# Designing a minibinder against a VOC family protein

The target is a VOC family protein from Actinomycetota.

Target sequence: MKTTSVTVGVLVGDLPAASRWYQTVFELDGPSVEPVEGIVEYLIGGCWLQLAEAPPDPGGWVFRVGVPDVQAEHARLETLGISAGPIHRVDDVIEYFEFTDPDGNRLSFYTVIQP

Starting binder: SMPSKLEVMEKTKEKLPNYNFFVIMEPDPDDEDGVMVPSRLILVSDDMEKAFVIDFEKDPETGEPIYKVRRVGYDGEPKEFDSLDDALDYVANN

Modelled complex:
Amino acid sequence: MKTTSVTVGVLVGDLPAASRWYQTVFELDGPSVEPVEGIVEYLIGGCWLQLAEAPPDPGGWVFRVGVPDVQAEHARLETLGISAGPIHRVDDVIEYFEFTDPDGNRLSFYTVIQP
Amino acid sequence: SMPSKLEVMEKTKEKLPNYNFFVIMEPDPDDEDGVMVPSRLILVSDDMEKAFVIDFEKDPETGEPIYKVRRVGYDGEPKEFDSLDDALDYVANN
């Protein structure tokens, strides 16, 4: 199978507020696209994150984003007043932590460690 | 053929509900367009007691997927499987 793109959708209760939150957390200059009223999309690491305005329904899935340095991102989120879970480490494999957006949608930053 | 990212995610969530998992993507070296395919699945149990790595490789003779499972922190050769289901079942049982 060949694919052209991937989009992951999350539901947010207040789209303008959620857009600002995601722009701040991912350091974005604005939505990459706004295809229709009530939807904005951001290109994050080769994947489209779609924010759709609807009653929140946080699932069991976690939106995981690879970053060069989870220690730095964890500290940065703390300076922004965003509570994040503890950093977990598997020696020689990975570091990661989890947090949530204001609507309870689960996110994670991770750094793959080369042995 | 190599599984899709969604296929890996769905099977992993179904078979290993108590694991956090990370799907590593790389360009397929056999595809002219370099389509991104899963190359590695990192599995960490919720209690942090167990961690496994599944490397997604191709049999050089047949081109079919080979799934090489190793437990982090344990020496020895990876355990090889011909299907993702069997590799995930091995993790679930060890």

All structures and binding changes here are computed predictions, not laboratory measurements.

## Mutant 1

Do the binder mutations Lys13→Asp, Phe21→Leu, Phe22→Met and Val44→Tyr make predicted binding better, worse or equivalent?

Worse, so the starting design remains the current lead. Its Phe22 lies against target Arg64, Ile94, Tyr96 and Tyr110, and its Val44 against Val90 and Tyr96. Removing one ring and adding another nearby may spoil that fit, but the mutant cannot be placed reliably on the target.

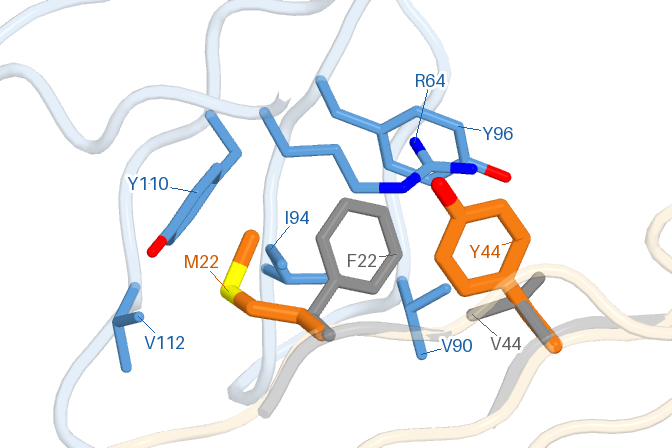
Phe22→Met and Val44→Tyr on the earlier pose, with old side chains gray, new ones orange and target residues, including Val90 and Tyr96, blue. Dashes in these pictures mark polar contacts in a single prediction; a bond that most other predictions lack is treated as absent in the text.

## Mutant 2

Would Glu10→Gln, Asp31→Asn, Val44→Ile and Met48→Gln leave predicted binding unaffected?

Yes, essentially, and none is kept. Binder Ile44 preserves the contacts with target Val90 and Tyr96, and Gln48 adds a hydrogen bond to target His88. Lost packing at target Trp61, Lys2 and, from binder Ala51, Val90 may offset that bond.

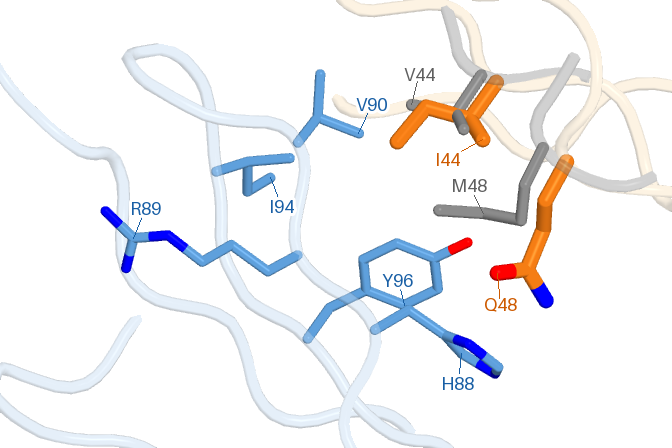
Val44→Ile and Met48→Gln near target His88, Val90 and Tyr96.

## Mutant 3

Is the combination Glu10→Asp, Phe21→Leu, Phe22→Glu and Met48→Glu a predicted gain, a loss or neutral?

A loss. No dependable complex emerges. One plausible cost is that binder Glu22 puts a charge where phenylalanine covered target Ile94, Tyr96 and Tyr110.

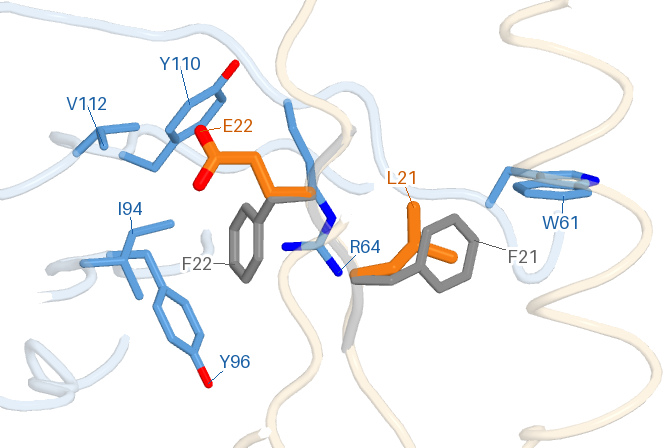
Phe22→Glu and Phe21→Leu on the earlier pose, near target Trp61, Arg64 and Ile94.

## Mutant 4

With Glu10→Arg, Ile24→Met, Ile42→Leu and Met48→Thr, is the binder expected to be better, worse or equivalent?

Worse. In the current lead, Ile42 rests on target Val93 and Ile94, Glu10 on Trp61, and Met48 on His88. Any of these contacts could suffer, and the mutant's uncertain placement leaves the cause open.

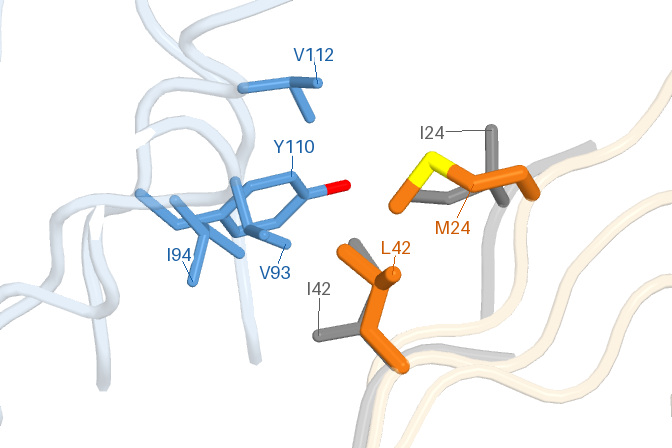
Ile42→Leu and Ile24→Met beside target Val93, Ile94 and Val112.

## Mutant 5

Is modelled binding unchanged by Lys13→Met, Val44→Arg and Ala51→Phe?

No, it drops. Binder Val44 and Ala51 both touch target Val90. A long charged chain and a bulky ring probably crowd this nonpolar spot, though the new contacts are unresolved.

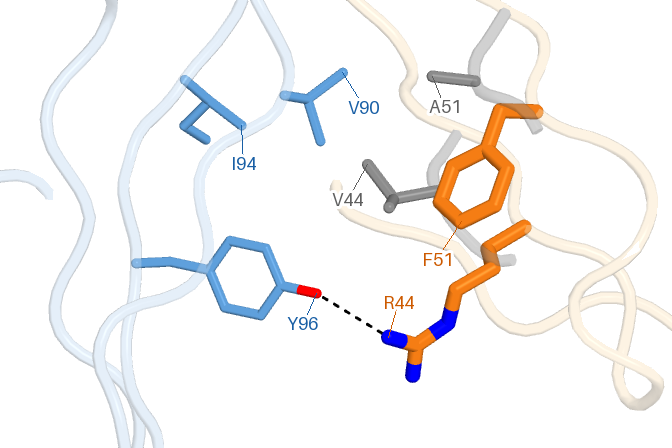
Val44→Arg and Ala51→Phe near target Val90, Ile94 and Tyr96.

## Mutant 6

Gain, loss or neutral: what is predicted for Lys13→Ala, Asp31→Asn, Met48→Glu and Ile66→Lys?

A loss. Binder Lys13 lies against target Trp61 and hydrogen-bonds to the backbone of Gly60. Alanine cannot make that bond, which may contribute, but the mutant has no clear binding position.

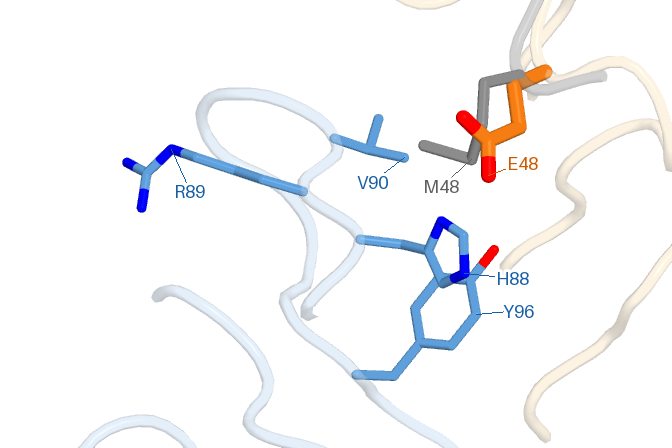
Met48→Glu near target His88 and Tyr96.

## Mutant 7

Do Phe21→Trp, Ile42→Tyr, Val53→Glu and Val72→Ala give better, worse or equivalent computed binding?

Worse. Binder Ile42, Val53 and Val72 gather around target Val93. Enlarging one, charging another and shrinking the third probably dismantles this hydrophobic cluster, although no trustworthy structure confirms it.

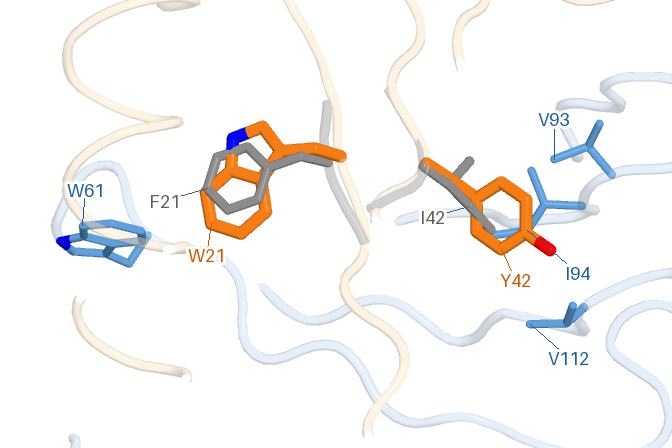
Phe21→Trp and Ile42→Tyr on the earlier pose, near target Trp61, Val93 and Ile94.

## Mutant 8

Would predicted binding stay the same with Asn20→Tyr and Phe21→Ser?

No, it falls. Binder Asn20 hydrogen-bonds to target Arg64, while Phe21 leans on target Trp61. The mutations may sacrifice both contacts, and the docking becomes uncertain.

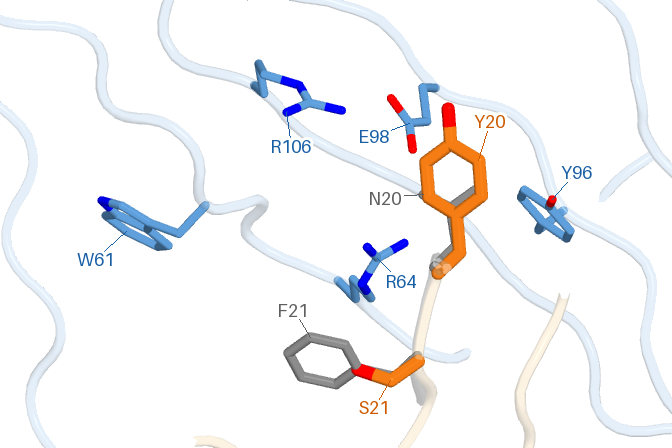
Asn20→Tyr and Phe21→Ser near target Trp61, Arg64 and Tyr96.

## Mutant 9

Do Asn20→Asp, Phe21→Val and Met48→Arg amount to a predicted gain, a loss or neither?

A gain, and this mutant becomes the current lead. Binder Asp20 forms a salt bridge with target Arg64 and a hydrogen bond with Tyr96, despite the like charge of target Glu98 nearby. Binder Arg48 hydrogen-bonds to target His88 and Tyr96. Val21 gives up target Trp61 but keeps its backbone bond to Arg64. The new polar links plausibly outweigh the lost ring, though no mutation is tested alone.

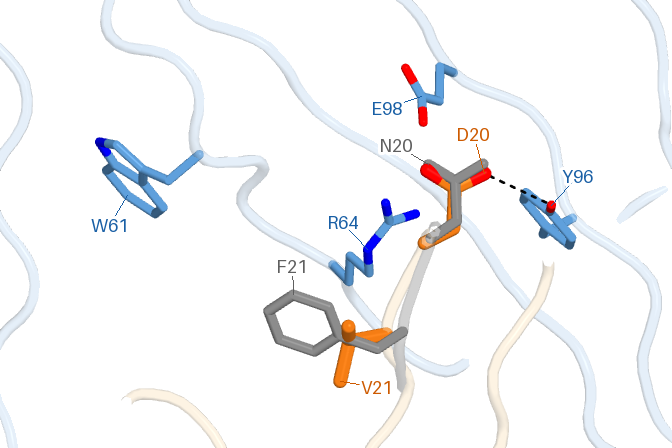
Asn20→Asp and Phe21→Val near target Trp61, Arg64, Tyr96 and Glu98.

## Mutant 10

Is modelled binding better, worse or equivalent after Asp20→Asn, Phe22→Ile, Ile42→Lys and Val72→Tyr?

Far worse. Binder Asn20 cannot form the salt bridge to target Arg64, Ile22 lacks the aromatic face, and Lys42 would bring charge to target Val93 and Ile94. Without a reliable complex, these remain suspected causes.

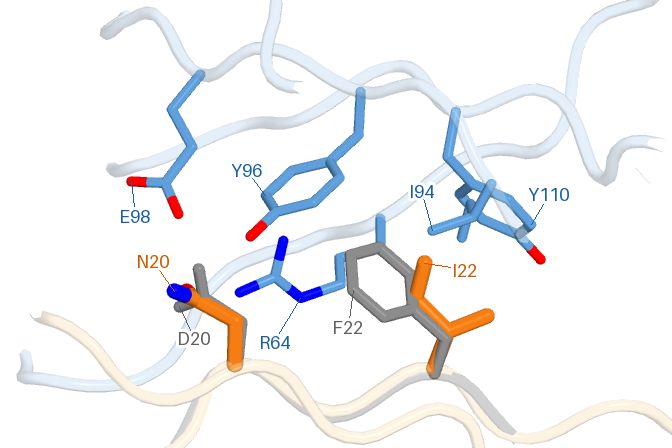
Phe22→Ile and Asp20→Asn on the earlier pose, near target Arg64, Ile94 and Tyr96.

## Mutant 11

Do Met9→Arg and Ile24→Thr leave computed binding where it is?

Yes, about the same, so the current lead stands. Binder Arg9 finds no lasting partner. Thr24 and Ile42 settle against target Val112, with no evident benefit.

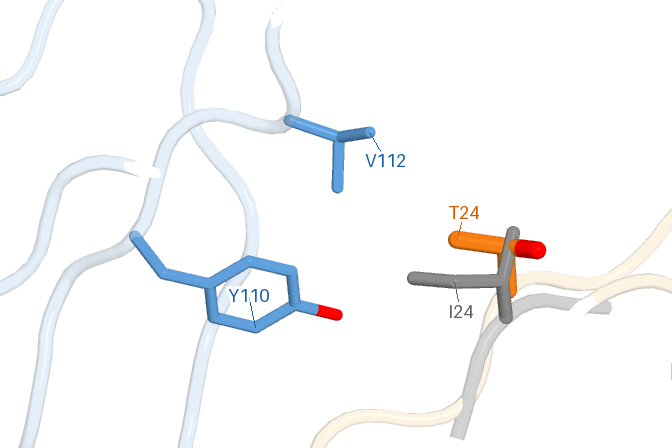
Ile24→Thr beside target Tyr110 and Val112.

## Mutant 12

Should Ile42→Trp, Arg48→His and Ala51→Asp be classed as a predicted gain, a loss or neutral?

A large loss. Binder Trp42 may be too bulky against target Val93 and Ile94, and Asp51 would press a charge against target Val90. The mutant's actual contacts are unclear.

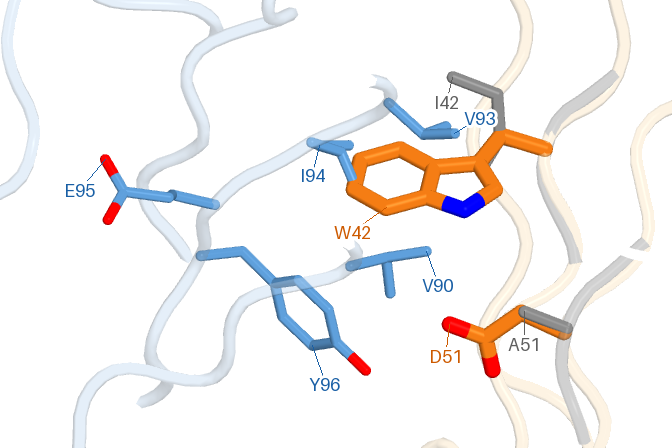
Ile42→Trp and Ala51→Asp on the earlier pose, near target Val90, Val93 and Ile94.

## Mutant 13

Are Asp20→Ser and Phe22→Asp expected to give a better, worse or equivalent binder?

A far worse one. Binder Asp20 and Phe22 both engage target Arg64 and Tyr96. The mutant finds no convincing fit, suggesting that an acid at 22 cannot replace the original salt bridge and ring.

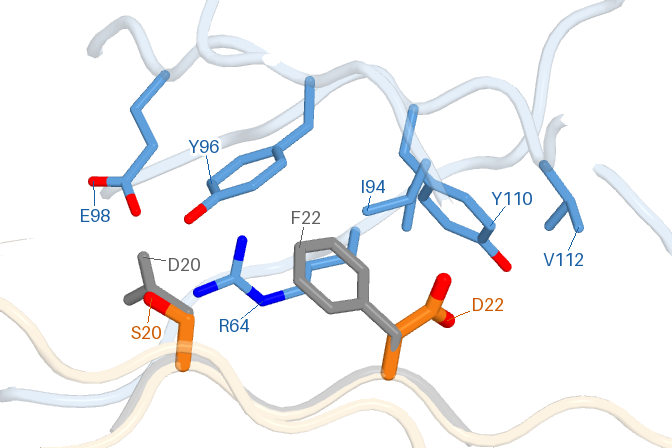
Phe22→Asp and Asp20→Ser on the earlier pose, near target Arg64, Tyr96 and Tyr110.

## Mutant 14

Is it true that Pro3→Ala and Met9→Arg leave predicted binding unaffected?

No, it rises sharply, and both join the current lead. Binder Arg9 now lies against target Trp61 and hydrogen-bonds to the backbone of Val62, despite the nearby positive charge of target Arg64. Binder Ala3 meets target Thr3, and binder Met2 gains target Val6, Gly46 and Cys47.

Arg9 has no steady contact in mutant 11, so arginine alone may not suffice. Removing proline perhaps lets the first helix settle onto the target, but Pro3→Ala is never tested separately.

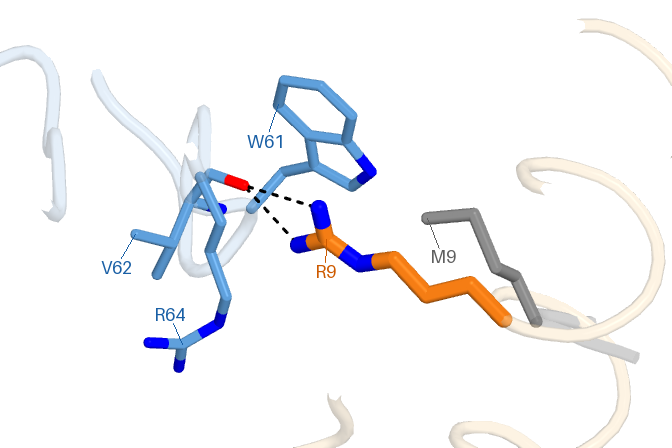
Met9→Arg near target Trp61, Val62 and Arg64.

## Mutant 15

Is the prediction for Ser1→Ala, Ile24→Met and Val53→Glu gain, loss or neutral?

A large loss. Binder Ile24 touches target Val112, and Val53 touches target Val93. The mutant's position is uncertain, but as in mutant 7, glutamate at 53 probably suits its nonpolar neighbor poorly. The longer Met24 may also interfere.

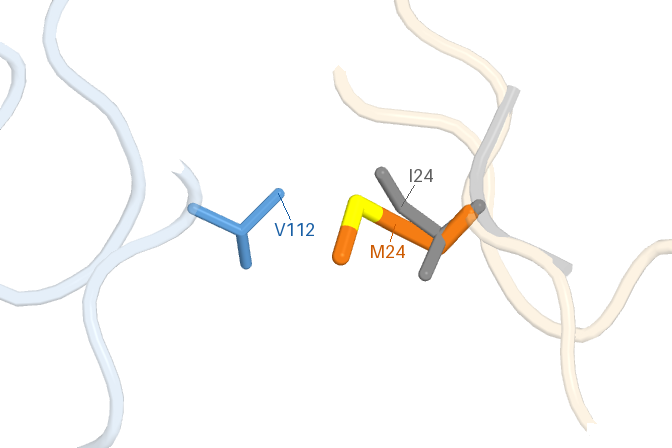
Ile24→Met on the earlier pose, beside target Val112.

## Mutant 16

Better, worse or equivalent: how are Asp20→Asn, Met25→Leu, Pro38→Leu and Arg48→Asp predicted to fare?

Worse. Binder Asn20 hydrogen-bonds to target Arg64 but loses the salt bridge and the bond to Tyr96. Asp48 still hydrogen-bonds to target His88 but no longer nestles against it. Neither leucine has a steady target contact, making positions 20 and 48 the likelier causes.

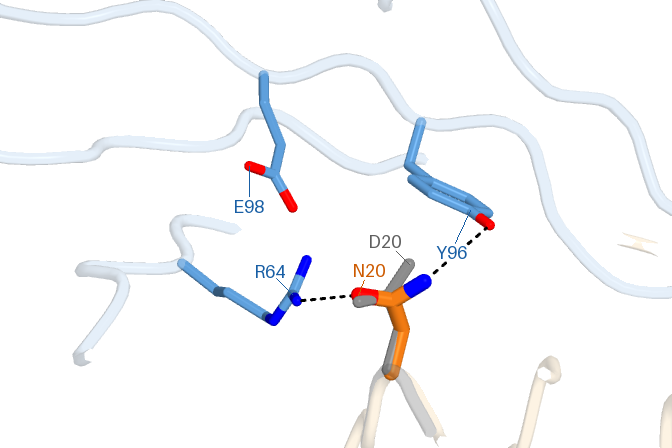
Asp20→Asn near target Arg64, Tyr96 and Glu98.

## Mutant 17

Does modelled binding hold steady with Glu14→Ala, Ile24→Thr, Arg48→Phe and Leu88→Ile?

No, it improves, and all four enter the current lead. Binder Phe48 rests against target His88 without arginine's hydrogen bond, so ring-to-ring contact may suit this site. Binder Thr24 keeps target Val112 and Ile42 gains it, while binder Ala14 and Ile88 make no steady contact. Phe48 is a plausible contributor, but its effect is not isolated.

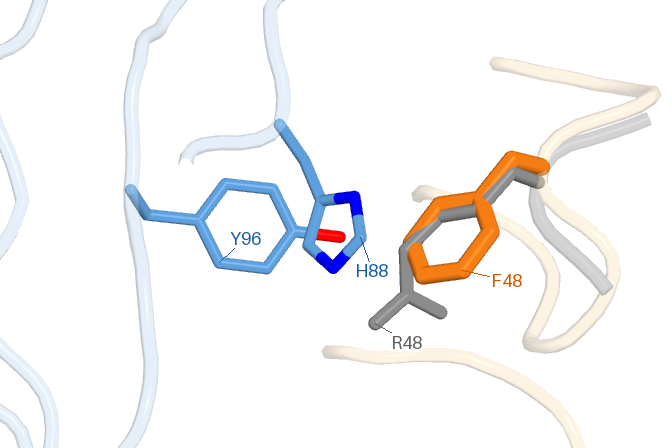
Arg48→Phe near target His88 and Tyr96.

## Mutant 18

Is Leu6→Ala with Asp20→Ser a computed gain, a loss or neutral?

A large loss. Binder Leu6 touches target Val6, which alanine may not reach, and Ser20 lacks the charge to pair with target Arg64. Weakening two separate anchors could explain why no dependable complex appears.

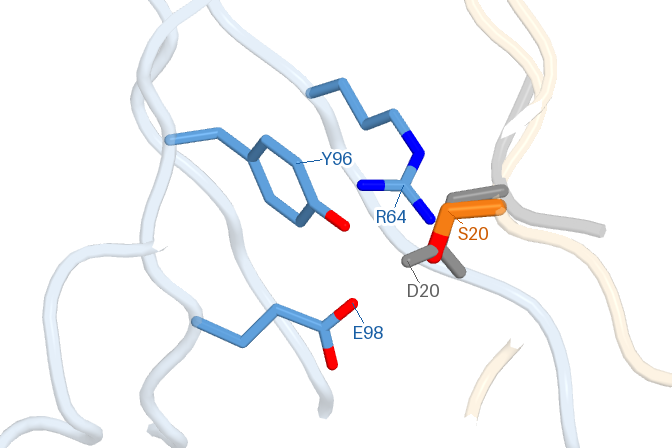
Asp20→Ser near target Arg64, Tyr96 and Glu98.

## Mutant 19

Do Glu26→Leu and Ala51→Leu make predicted binding better, worse or equivalent?

Far worse. Binder Glu26 has no steady target partner, whereas Ala51 sits against target Val90. The new arrangement is unresolved, but losses in mutants carrying phenylalanine, aspartate and leucine at 51 suggest little spare room.

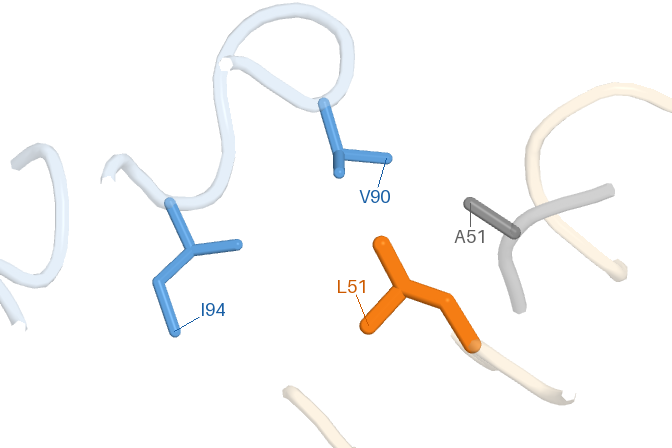
Ala51→Leu beside target Val90 and Ile94.

## What the target wants from a binder

Mutant 17 is the best design, with predicted binding far better than the start. It carries Pro3→Ala, Met9→Arg, Glu14→Ala, Asn20→Asp, Phe21→Val, Ile24→Thr, Met48→Phe and Leu88→Ile.

Final binder: SMASKLEVREKTKAKLPNYDVFVTMEPDPDDEDGVMVPSRLILVSDDFEKAFVIDFEKDPETGEPIYKVRRVGYDGEPKEFDSLDDAIDYVANN

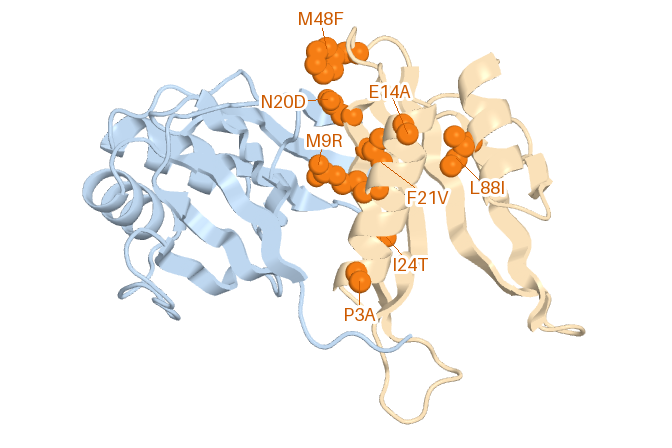
The final complex, with the target pale blue, the binder pale orange and side chains that differ from the start as orange spheres.

On the binder's first strand, the predictions favor Asp20 paired with target Arg64 and Tyr96, beside an aromatic Phe22 covering Arg64, Ile94, Tyr96 and Tyr110. They favor modestly sized nonpolar residues (binder Ile42, Val44, Ala51, Val53 and Val72) over the target patch of Val90, Val93 and Ile94. Binder position 24 accepts isoleucine or threonine beside target Val112. Position 48 accepts several side chains that lie against target His88, with phenylalanine in the best design.

They also favor a closely engaged first helix, with hydrophobic Met2 and Leu6 against target Val6, a small Ala3 at target Thr3, and Arg9 reaching target Trp61 and the Val62 backbone. Binder Lys5 and Glu10 add hydrogen bonds to target Tyr110 and Trp61, respectively.

Since every mutant combines mutations, rules for single positions are inferences. With that caution, the predictions argue against removing the binder's charge at 20 or ring at 22, enlarging Ala51, or putting charges or large rings into its nonpolar cluster.